# Designing a minibinder against a DUF3168 domain-containing protein

Our target was a DUF3168 domain-containing protein from Pseudomonadota.

Target sequence: MRIYQALYRYTQAEPSISSVVGNRVYDIHAEQARATKYPALVIEAIDDIPFHSIGAAPTATRRPVNIYCMATGNSKAAEDLGDTIYDAVINQQAAITAASGLTVRSTHLNGRRIEYEETLETNEKLYAVILEFDFIHDYD

Starting binder: MSQEDALRLAFALMDSAPVIEKNVDDPDKAEAAIERYAEHYSGGNPELKEAIKEFLRGFYRNLQ

Folding the sequences together gives this model.
């Protein structure tokens, strides 16, 4: 199972997340098929760093994942979403495992920042809080 | 892809989606919108502009 699929299942099973973003959880690497509204999560899984043993295939990996917590109107909305996602993910590897079936062994935050951009037609501000997570998880 | 590129794709999708949806039955208008949003979010980077266009074209195809 890919880490995105596991995180998507968790976001749908965790009421603190699903009550805020609904099913507006997107894989940046995939073609999108649904109307995008706010607030939303965009998930970017990055190439993993596997744990190797001599003469065997790795059983676990370190997976960097960026979660983009997207909101409009003001930076507080994006910061509040970022806080919600942080609280729901950090040290919640057991809950993620239970909801998804992917064995997640640890969660760690390496960085957090906020960015914004003005919309093309209306010059409204779009905000993204970027959460830079590391997940240690098993293959499959 | 870099974090900056991923962020630009995300902003472009989030801003353009209502306009692309509005034009789902008008391919010429949908493509014109894709061009405008890709230019805006590319910040003058032609490789990023093309990546954004393909990303938004994927979205448009899946709406149909």
């Amino acid at each position: 199972m890919r880490i995105y699929q596991a995180l998507y299942r968790y976001t749908q099973a965790e009421p603190s997340i699903s009550s805020v973003v609904g099913n507006r959880v997107y894989d940046i690497h995939a073609e999108q098929a649904r109307a995008t509204k706010y607030p939303a999560l965009v998930i970017e899984a990055i190439d993993d760093i596997p744990f190797h043993s001599i003469g065997a295939a790795p059983t676990a990996t370190r997976r960097p994942v960026n979660i983009y917590c997207m909101a409009t109107g003001n930076s507080k909305a994006a910061e509040d979403l970022g806080d919600t996602i942080y609280d729901a993910v950090i040290n919640q590897q057991a809950a993620i495992t239970a909801a998804s079936g992917l064995t997640v062994r640890s969660t760690h935050l390496n960085g957090r920042r906020i960015e914004y951009e003005e919309t093309l037609e209306t010059n409204e501000k779009l905000y993204a809080v970027i959460l830079e997570f590391d997940f240690i998880h098993d293959y499959d | 892809m870099s974090q900056e590129d991923a962020l630009r794709l995300a902003f472009a999708l989030m801003d353009s989606a209502p306009v692309i949806e509005k034009n789902v039955d008008d391919p010429d208008k949908a493509e014109a919108a894709i061009e405008r949003y890709a230019e805006h979010y590319s910040g003058g980077n032609p490789e990023l502009k093309e990546a954004i266009k393909e990303f938004l074209r994927g979205f448009y195809r899946n709406l149909q």

Every structure and binding outcome here was a computed prediction, with no experiment behind it.

## The first helix and the binder's far end

As I saw it, the binder mutant p.Arg8Glu + p.Phe59Tyr was a large loss for predicted binding. It had no reliable pose. Arg8 had formed a salt bridge with target Glu117, which a glutamate would probably repel, while Phe59 had rested on the target's Gln32 loop.

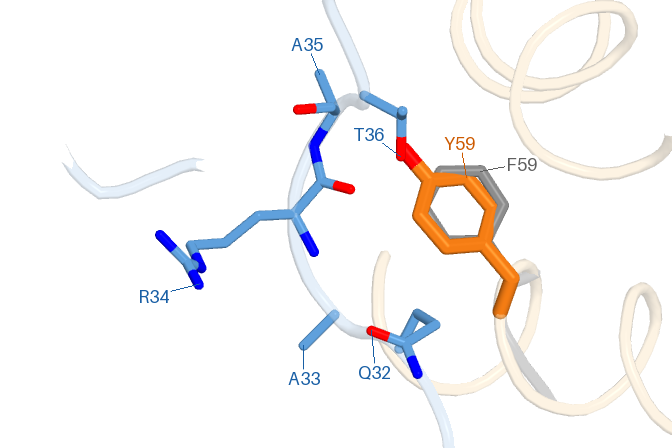
Here is p.Phe59Tyr laid onto the earlier pose near target Gln32 to Thr36, with the old side chain gray, the new one orange and target residues blue. Dashes in these pictures mark polar contacts in a single prediction; the text counts only contacts that most of the models share.

Introduced into the starting design, p.Pro18Asp produced essentially no change in predicted binding. Proline had made no lasting contact. Aspartate paired with target Lys37, but exposed salt bridges often add little.

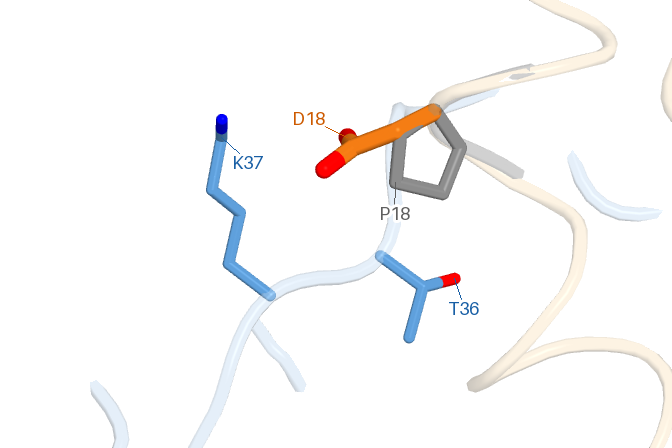
This is p.Pro18Asp beside target Thr36 and Lys37.

Predicted affinity following p.Leu13Trp increased over the starting design. Leucine had packed against target Gln32; tryptophan also reached target Tyr26 and Thr36. Its broad ring presumably covered more surface, outweighing contacts lost at binder Met1 and Ala6. This became the best design so far.

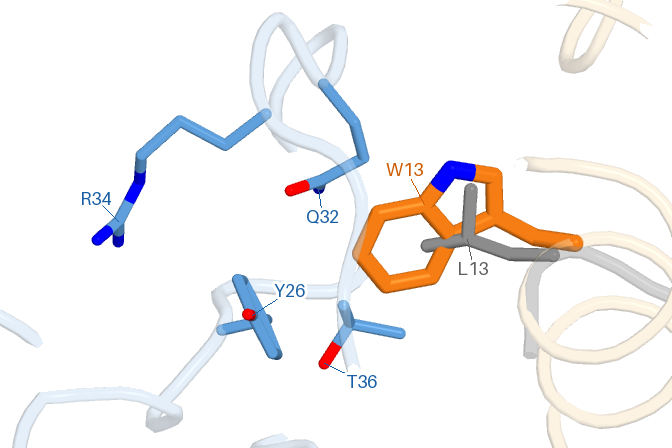
We see p.Leu13Trp among target Tyr26, Gln32, Arg34 and Thr36.

To my eye, p.Ala17Arg was a large predicted loss against that design. Alanine had only grazed target Ala35, whereas arginine packed against both Ala35 and Thr36. However, binder Gln3 lost its packing on target Tyr68, and binder Ala10 on target Val42. Perhaps the bulky side chain unseated the helix.

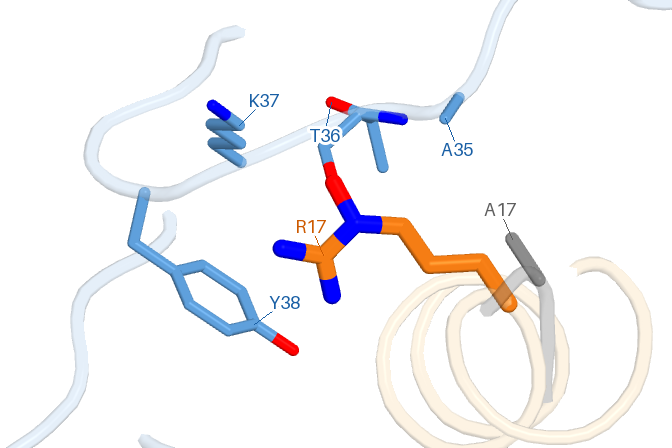
This view shows p.Ala17Arg beside target Ala35 to Tyr38.

Introduced into the best design so far, p.Leu63Lys produced a large loss in modelled binding. No dependable pose emerged. Leucine, in the third helix, had merely brushed target Ala33, so the contacts did not explain this result.

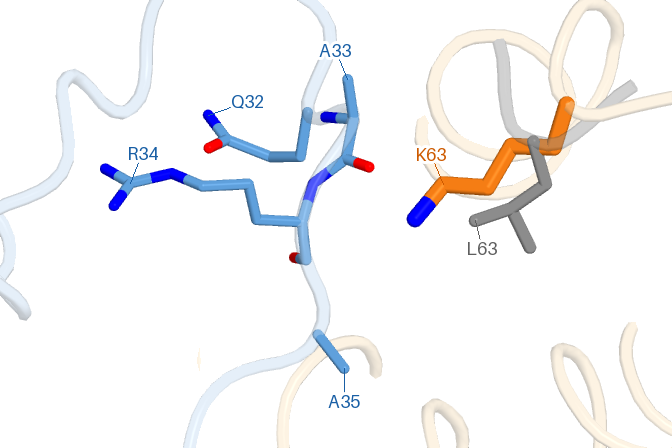
Here p.Leu63Lys is laid onto the earlier pose near target Gln32 to Ala35.

## The target's sheet and neighboring loops

Predicted affinity following p.Phe11Asp + p.Asp15Ala decreased sharply, and the pose became uncertain. Phe11 had lain across target strand residues including Met70, Tyr116, Leu126 and Ala128. Asp15 had packed on target Thr119 and hydrogen-bonded to the Leu120 backbone. Placing charge on a greasy patch and removing that bond could both have hurt.

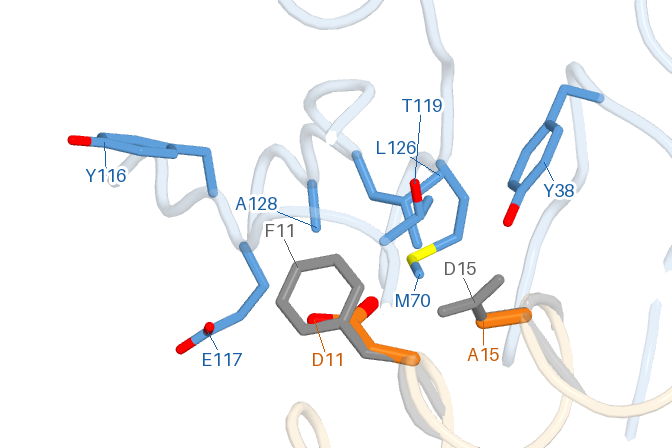
Here p.Phe11Asp + p.Asp15Ala is laid onto the earlier pose near target Met70, Tyr116, Thr119 and Leu126.

I read p.Trp13Leu + p.Phe59Tyr as a loss for predicted binding. Restoring leucine gave up target Tyr26 and Thr36, while Tyr59 traded packing on target Ala33 for a hydrogen bond to the Ala35 backbone. I suspected the missing tryptophan. This mutant did dock, and it differed from the first only by retaining Arg8, which implicated Glu8 in that earlier collapse.

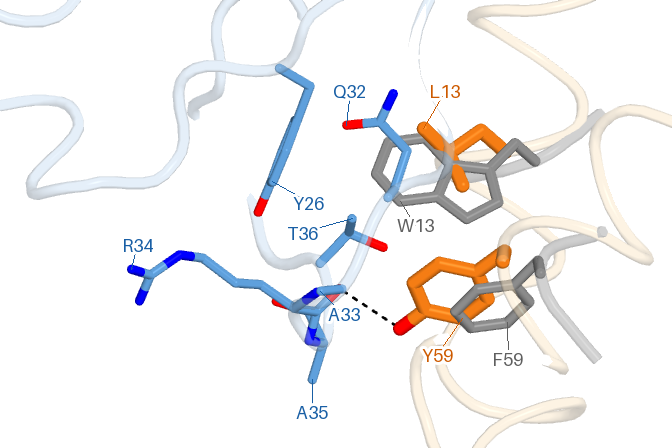
These are p.Trp13Leu + p.Phe59Tyr with target Tyr26 and Gln32 to Thr36.

Placed in the best design so far, p.Tyr37Asp produced a large loss in predicted binding. It left no trustworthy pose. Tyr37, in the second helix, had packed against target Leu120. Aspartate probably offered poor cover for that leucine and brought negative charge toward an acidic stretch.

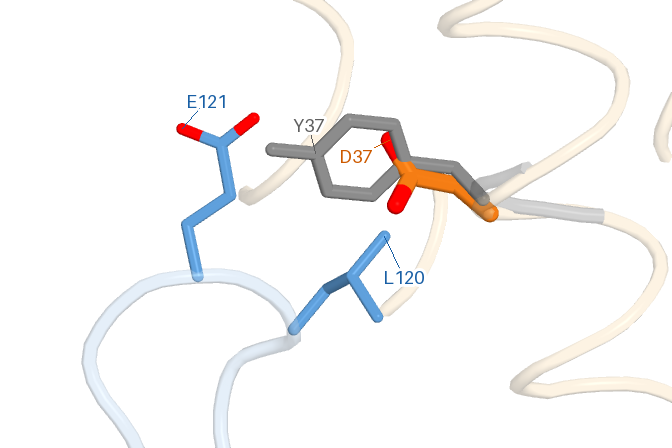
Here p.Tyr37Asp is laid onto the earlier pose beside target Leu120 and Glu121.

Modelled affinity following p.Ala6Ile was roughly maintained. Isoleucine packed against target Ile28, Glu44 and Tyr68, which alanine had scarcely reached. Binder Ala10 lost touch with target Val42, though, so the effects may have cancelled. We kept alanine.

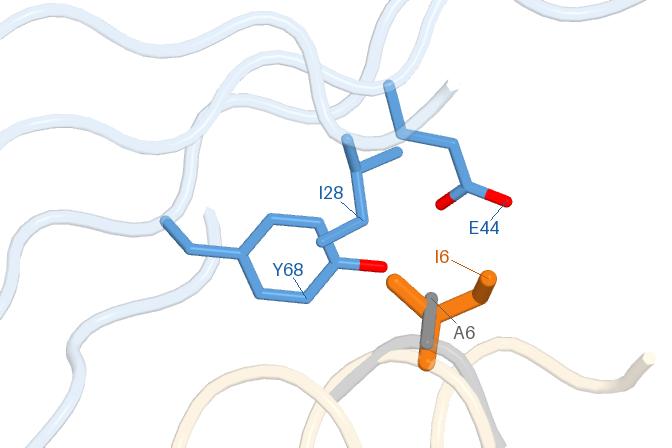
This is p.Ala6Ile against target Ile28, Glu44 and Tyr68.

The way I saw it, p.Gln3Glu + p.Ala10Pro was a loss for predicted binding. Gln3 had hydrogen-bonded to target Arg113 and Glu132; glutamate lost those bonds and set its charge near Glu132. Pro10 added target Ile28 and Tyr68 to alanine's Val42 contact, but proline strains helices, and binder Trp13 lost contact with target Gln32 and Thr36. Either mutation could have been responsible.

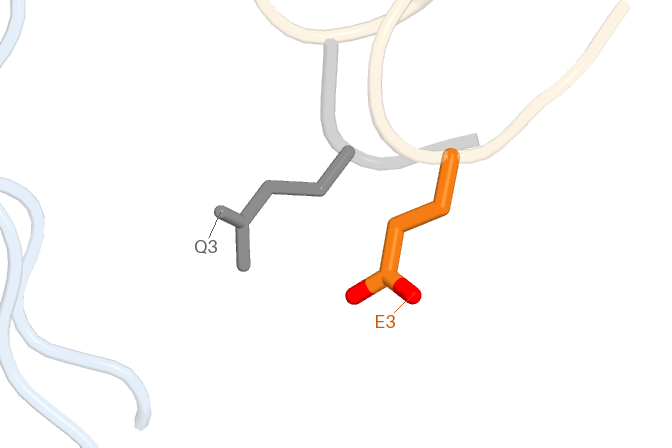
This shows p.Gln3Glu with the old binder laid onto the new pose, and no target residue near enough to draw.

## The target's Glu117 region and Gln32 loop

Introduced into the best design so far, p.His40Glu + p.Phe59Tyr produced a large predicted loss in binding. The pose was unresolved. His40 had hydrogen-bonded to the backbone of target Glu118 and packed on Leu120. Since Tyr59 had allowed docking before, I suspected the new glutamate, facing an already acidic strand.

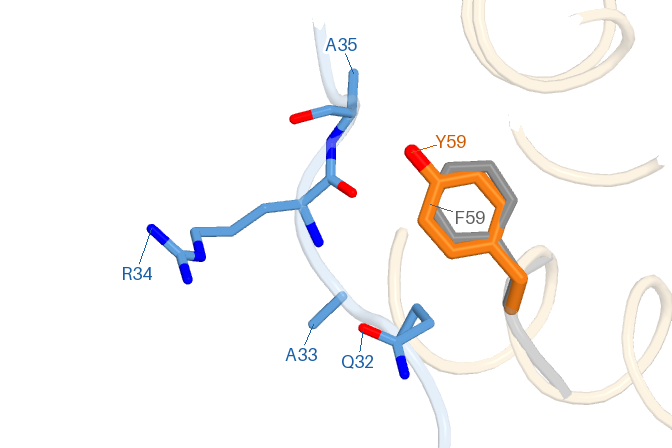
Here p.Phe59Tyr is laid onto the earlier pose near target Gln32 to Ala35.

Predicted affinity following p.Asp15Pro + p.Phe59Gln fell steeply, with no credible pose. Proline could not supply Asp15's hydrogen bond to the target backbone and may have bent the first helix. Glutamine removed the ring that had covered target Gln32, Ala33 and Arg34. I could not separate those effects.

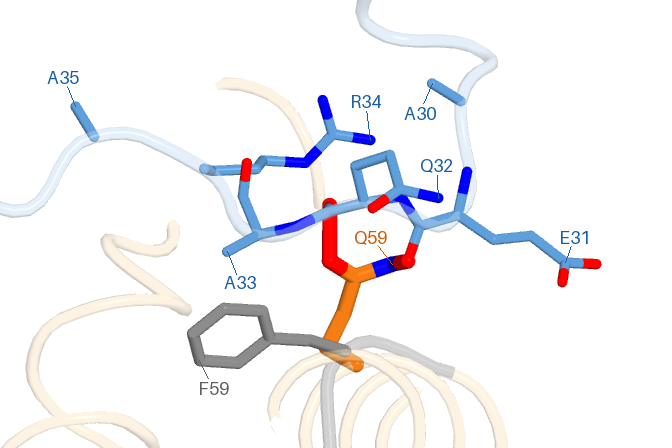
We see p.Phe59Gln near target Ala30 to Ala35.

In my reading, p.Ala10Ile + p.His40Arg was a gain for predicted binding. Ile10 extended alanine's contact with target Val42 to Ile28, Tyr68 and Met70, apparently filling a hydrophobic space. Arg40 preserved histidine's contacts and formed a salt bridge with target Glu117, while binder Arg8 lost its own bridge to that residue. Neither mutation was tested alone. Both joined Trp13 in the best design so far.

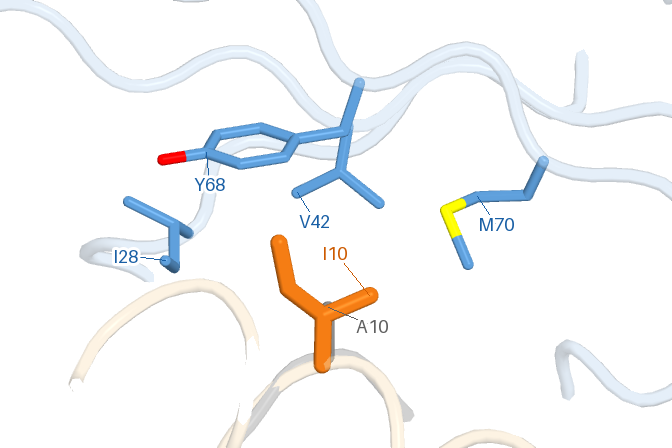
This is p.Ala10Ile among target Ile28, Val42, Tyr68 and Met70.

## The interface rim and the third helix

Added to that design, p.Gln3Val + p.Arg61Glu produced no net change in predicted binding. Valine packed against target Arg113 and Ile130 without glutamine's hydrogen bonds, and Glu61 gave up arginine's salt bridge with target Glu31. Those polar links seemed dispensable, though a new hydrogen bond from binder Tyr41 to the target's Glu118 backbone may have compensated.

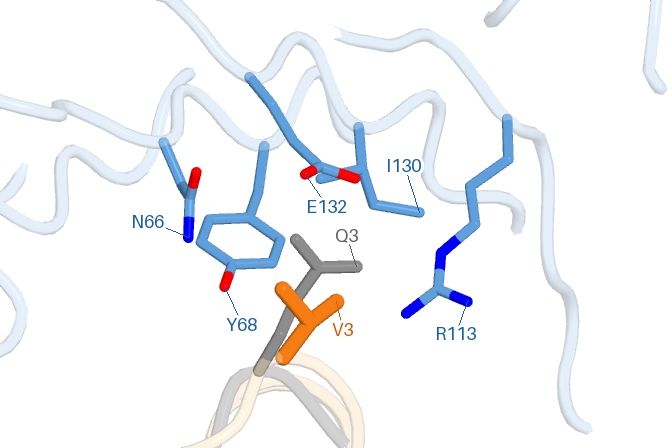
Here is p.Gln3Val near target Asn66, Tyr68, Arg113, Ile130 and Glu132.

Computed affinity following p.Pro18Leu + p.Arg61Leu stayed about level with the best design so far. Leu18 touched target Ala35, where proline had had no stable partner, and Leu61 lost the bridge to target Glu31. Both positions again looked tolerant, and we adopted neither mutation.

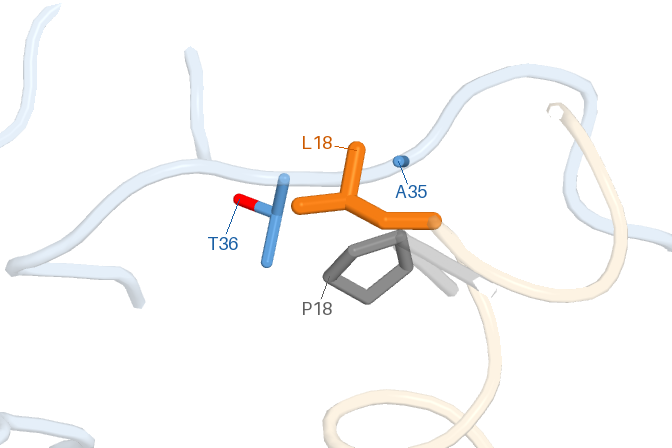
This shows p.Pro18Leu beside target Ala35 and Thr36.

As I saw it, p.Phe59Leu was a non-event for predicted binding. Leucine still packed against target Gln32 and Arg34 but no longer Ala33, while binder Trp13 picked up target Val42. A sizeable hydrophobic side chain apparently sufficed here, even without a ring. Phenylalanine stayed.

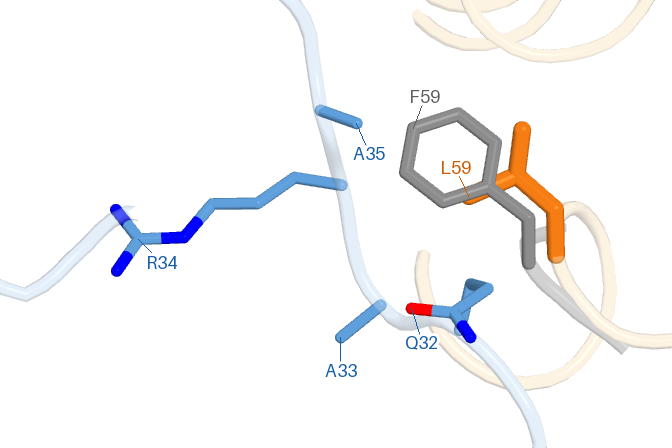
We see p.Phe59Leu against target Gln32 to Ala35.

Introduced into the best design so far, p.Arg36Phe + p.Phe59Glu produced a large loss in expected binding. No convincing pose was found. Arg36 had packed on target Leu120 and formed a salt bridge with Glu121, which phenylalanine could not replace. Glu59 put charge where a hydrophobic side chain had met the target's loop. Either or both may have mattered.

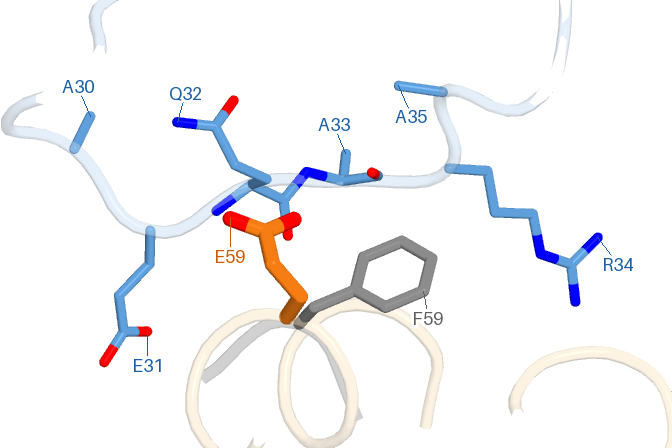
Here p.Phe59Glu is laid onto the earlier pose near target Ala30 to Ala35.

## The whole interface

The best design overall carried p.Ala10Ile + p.Leu13Trp + p.His40Arg. It was predicted to bind far better than the start, with a confidently modelled interface.

Final binder: MSQEDALRLIFAWMDSAPVIEKNVDDPDKAEAAIERYAERYSGGNPELKEAIKEFLRGFYRNLQ

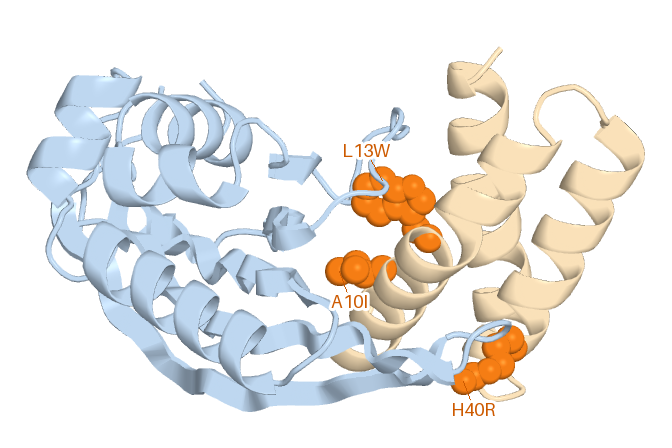
This is the whole final complex, target pale blue and binder pale orange, with side chains differing from the start as orange spheres.

So what did this target want? The predictions favored a hydrophobic face on the binder's first helix: Ile10 and Phe11 on the target's sheet around Met70, and broad Trp13 against target Tyr26 and Gln32. Beside the target's acidic stretch from Glu117 to Glu121, they favored binder Arg36 and Arg40, with Tyr37 covering target Leu120 and Asp15 bonding to its backbone. At binder position 59, phenylalanine or leucine suited the target's Gln32 loop. Several of these preferences rested on paired mutations.

Binder positions 6, 18 and 61 were forgiving, and extra contacts alone guaranteed nothing. The predictions argued against acids at binder positions 8, 11, 37 and 40, arginine at 17 and lysine at 63. More tentatively, they discouraged glutamate at 3, proline at 10 or 15, and glutamine or glutamate at 59.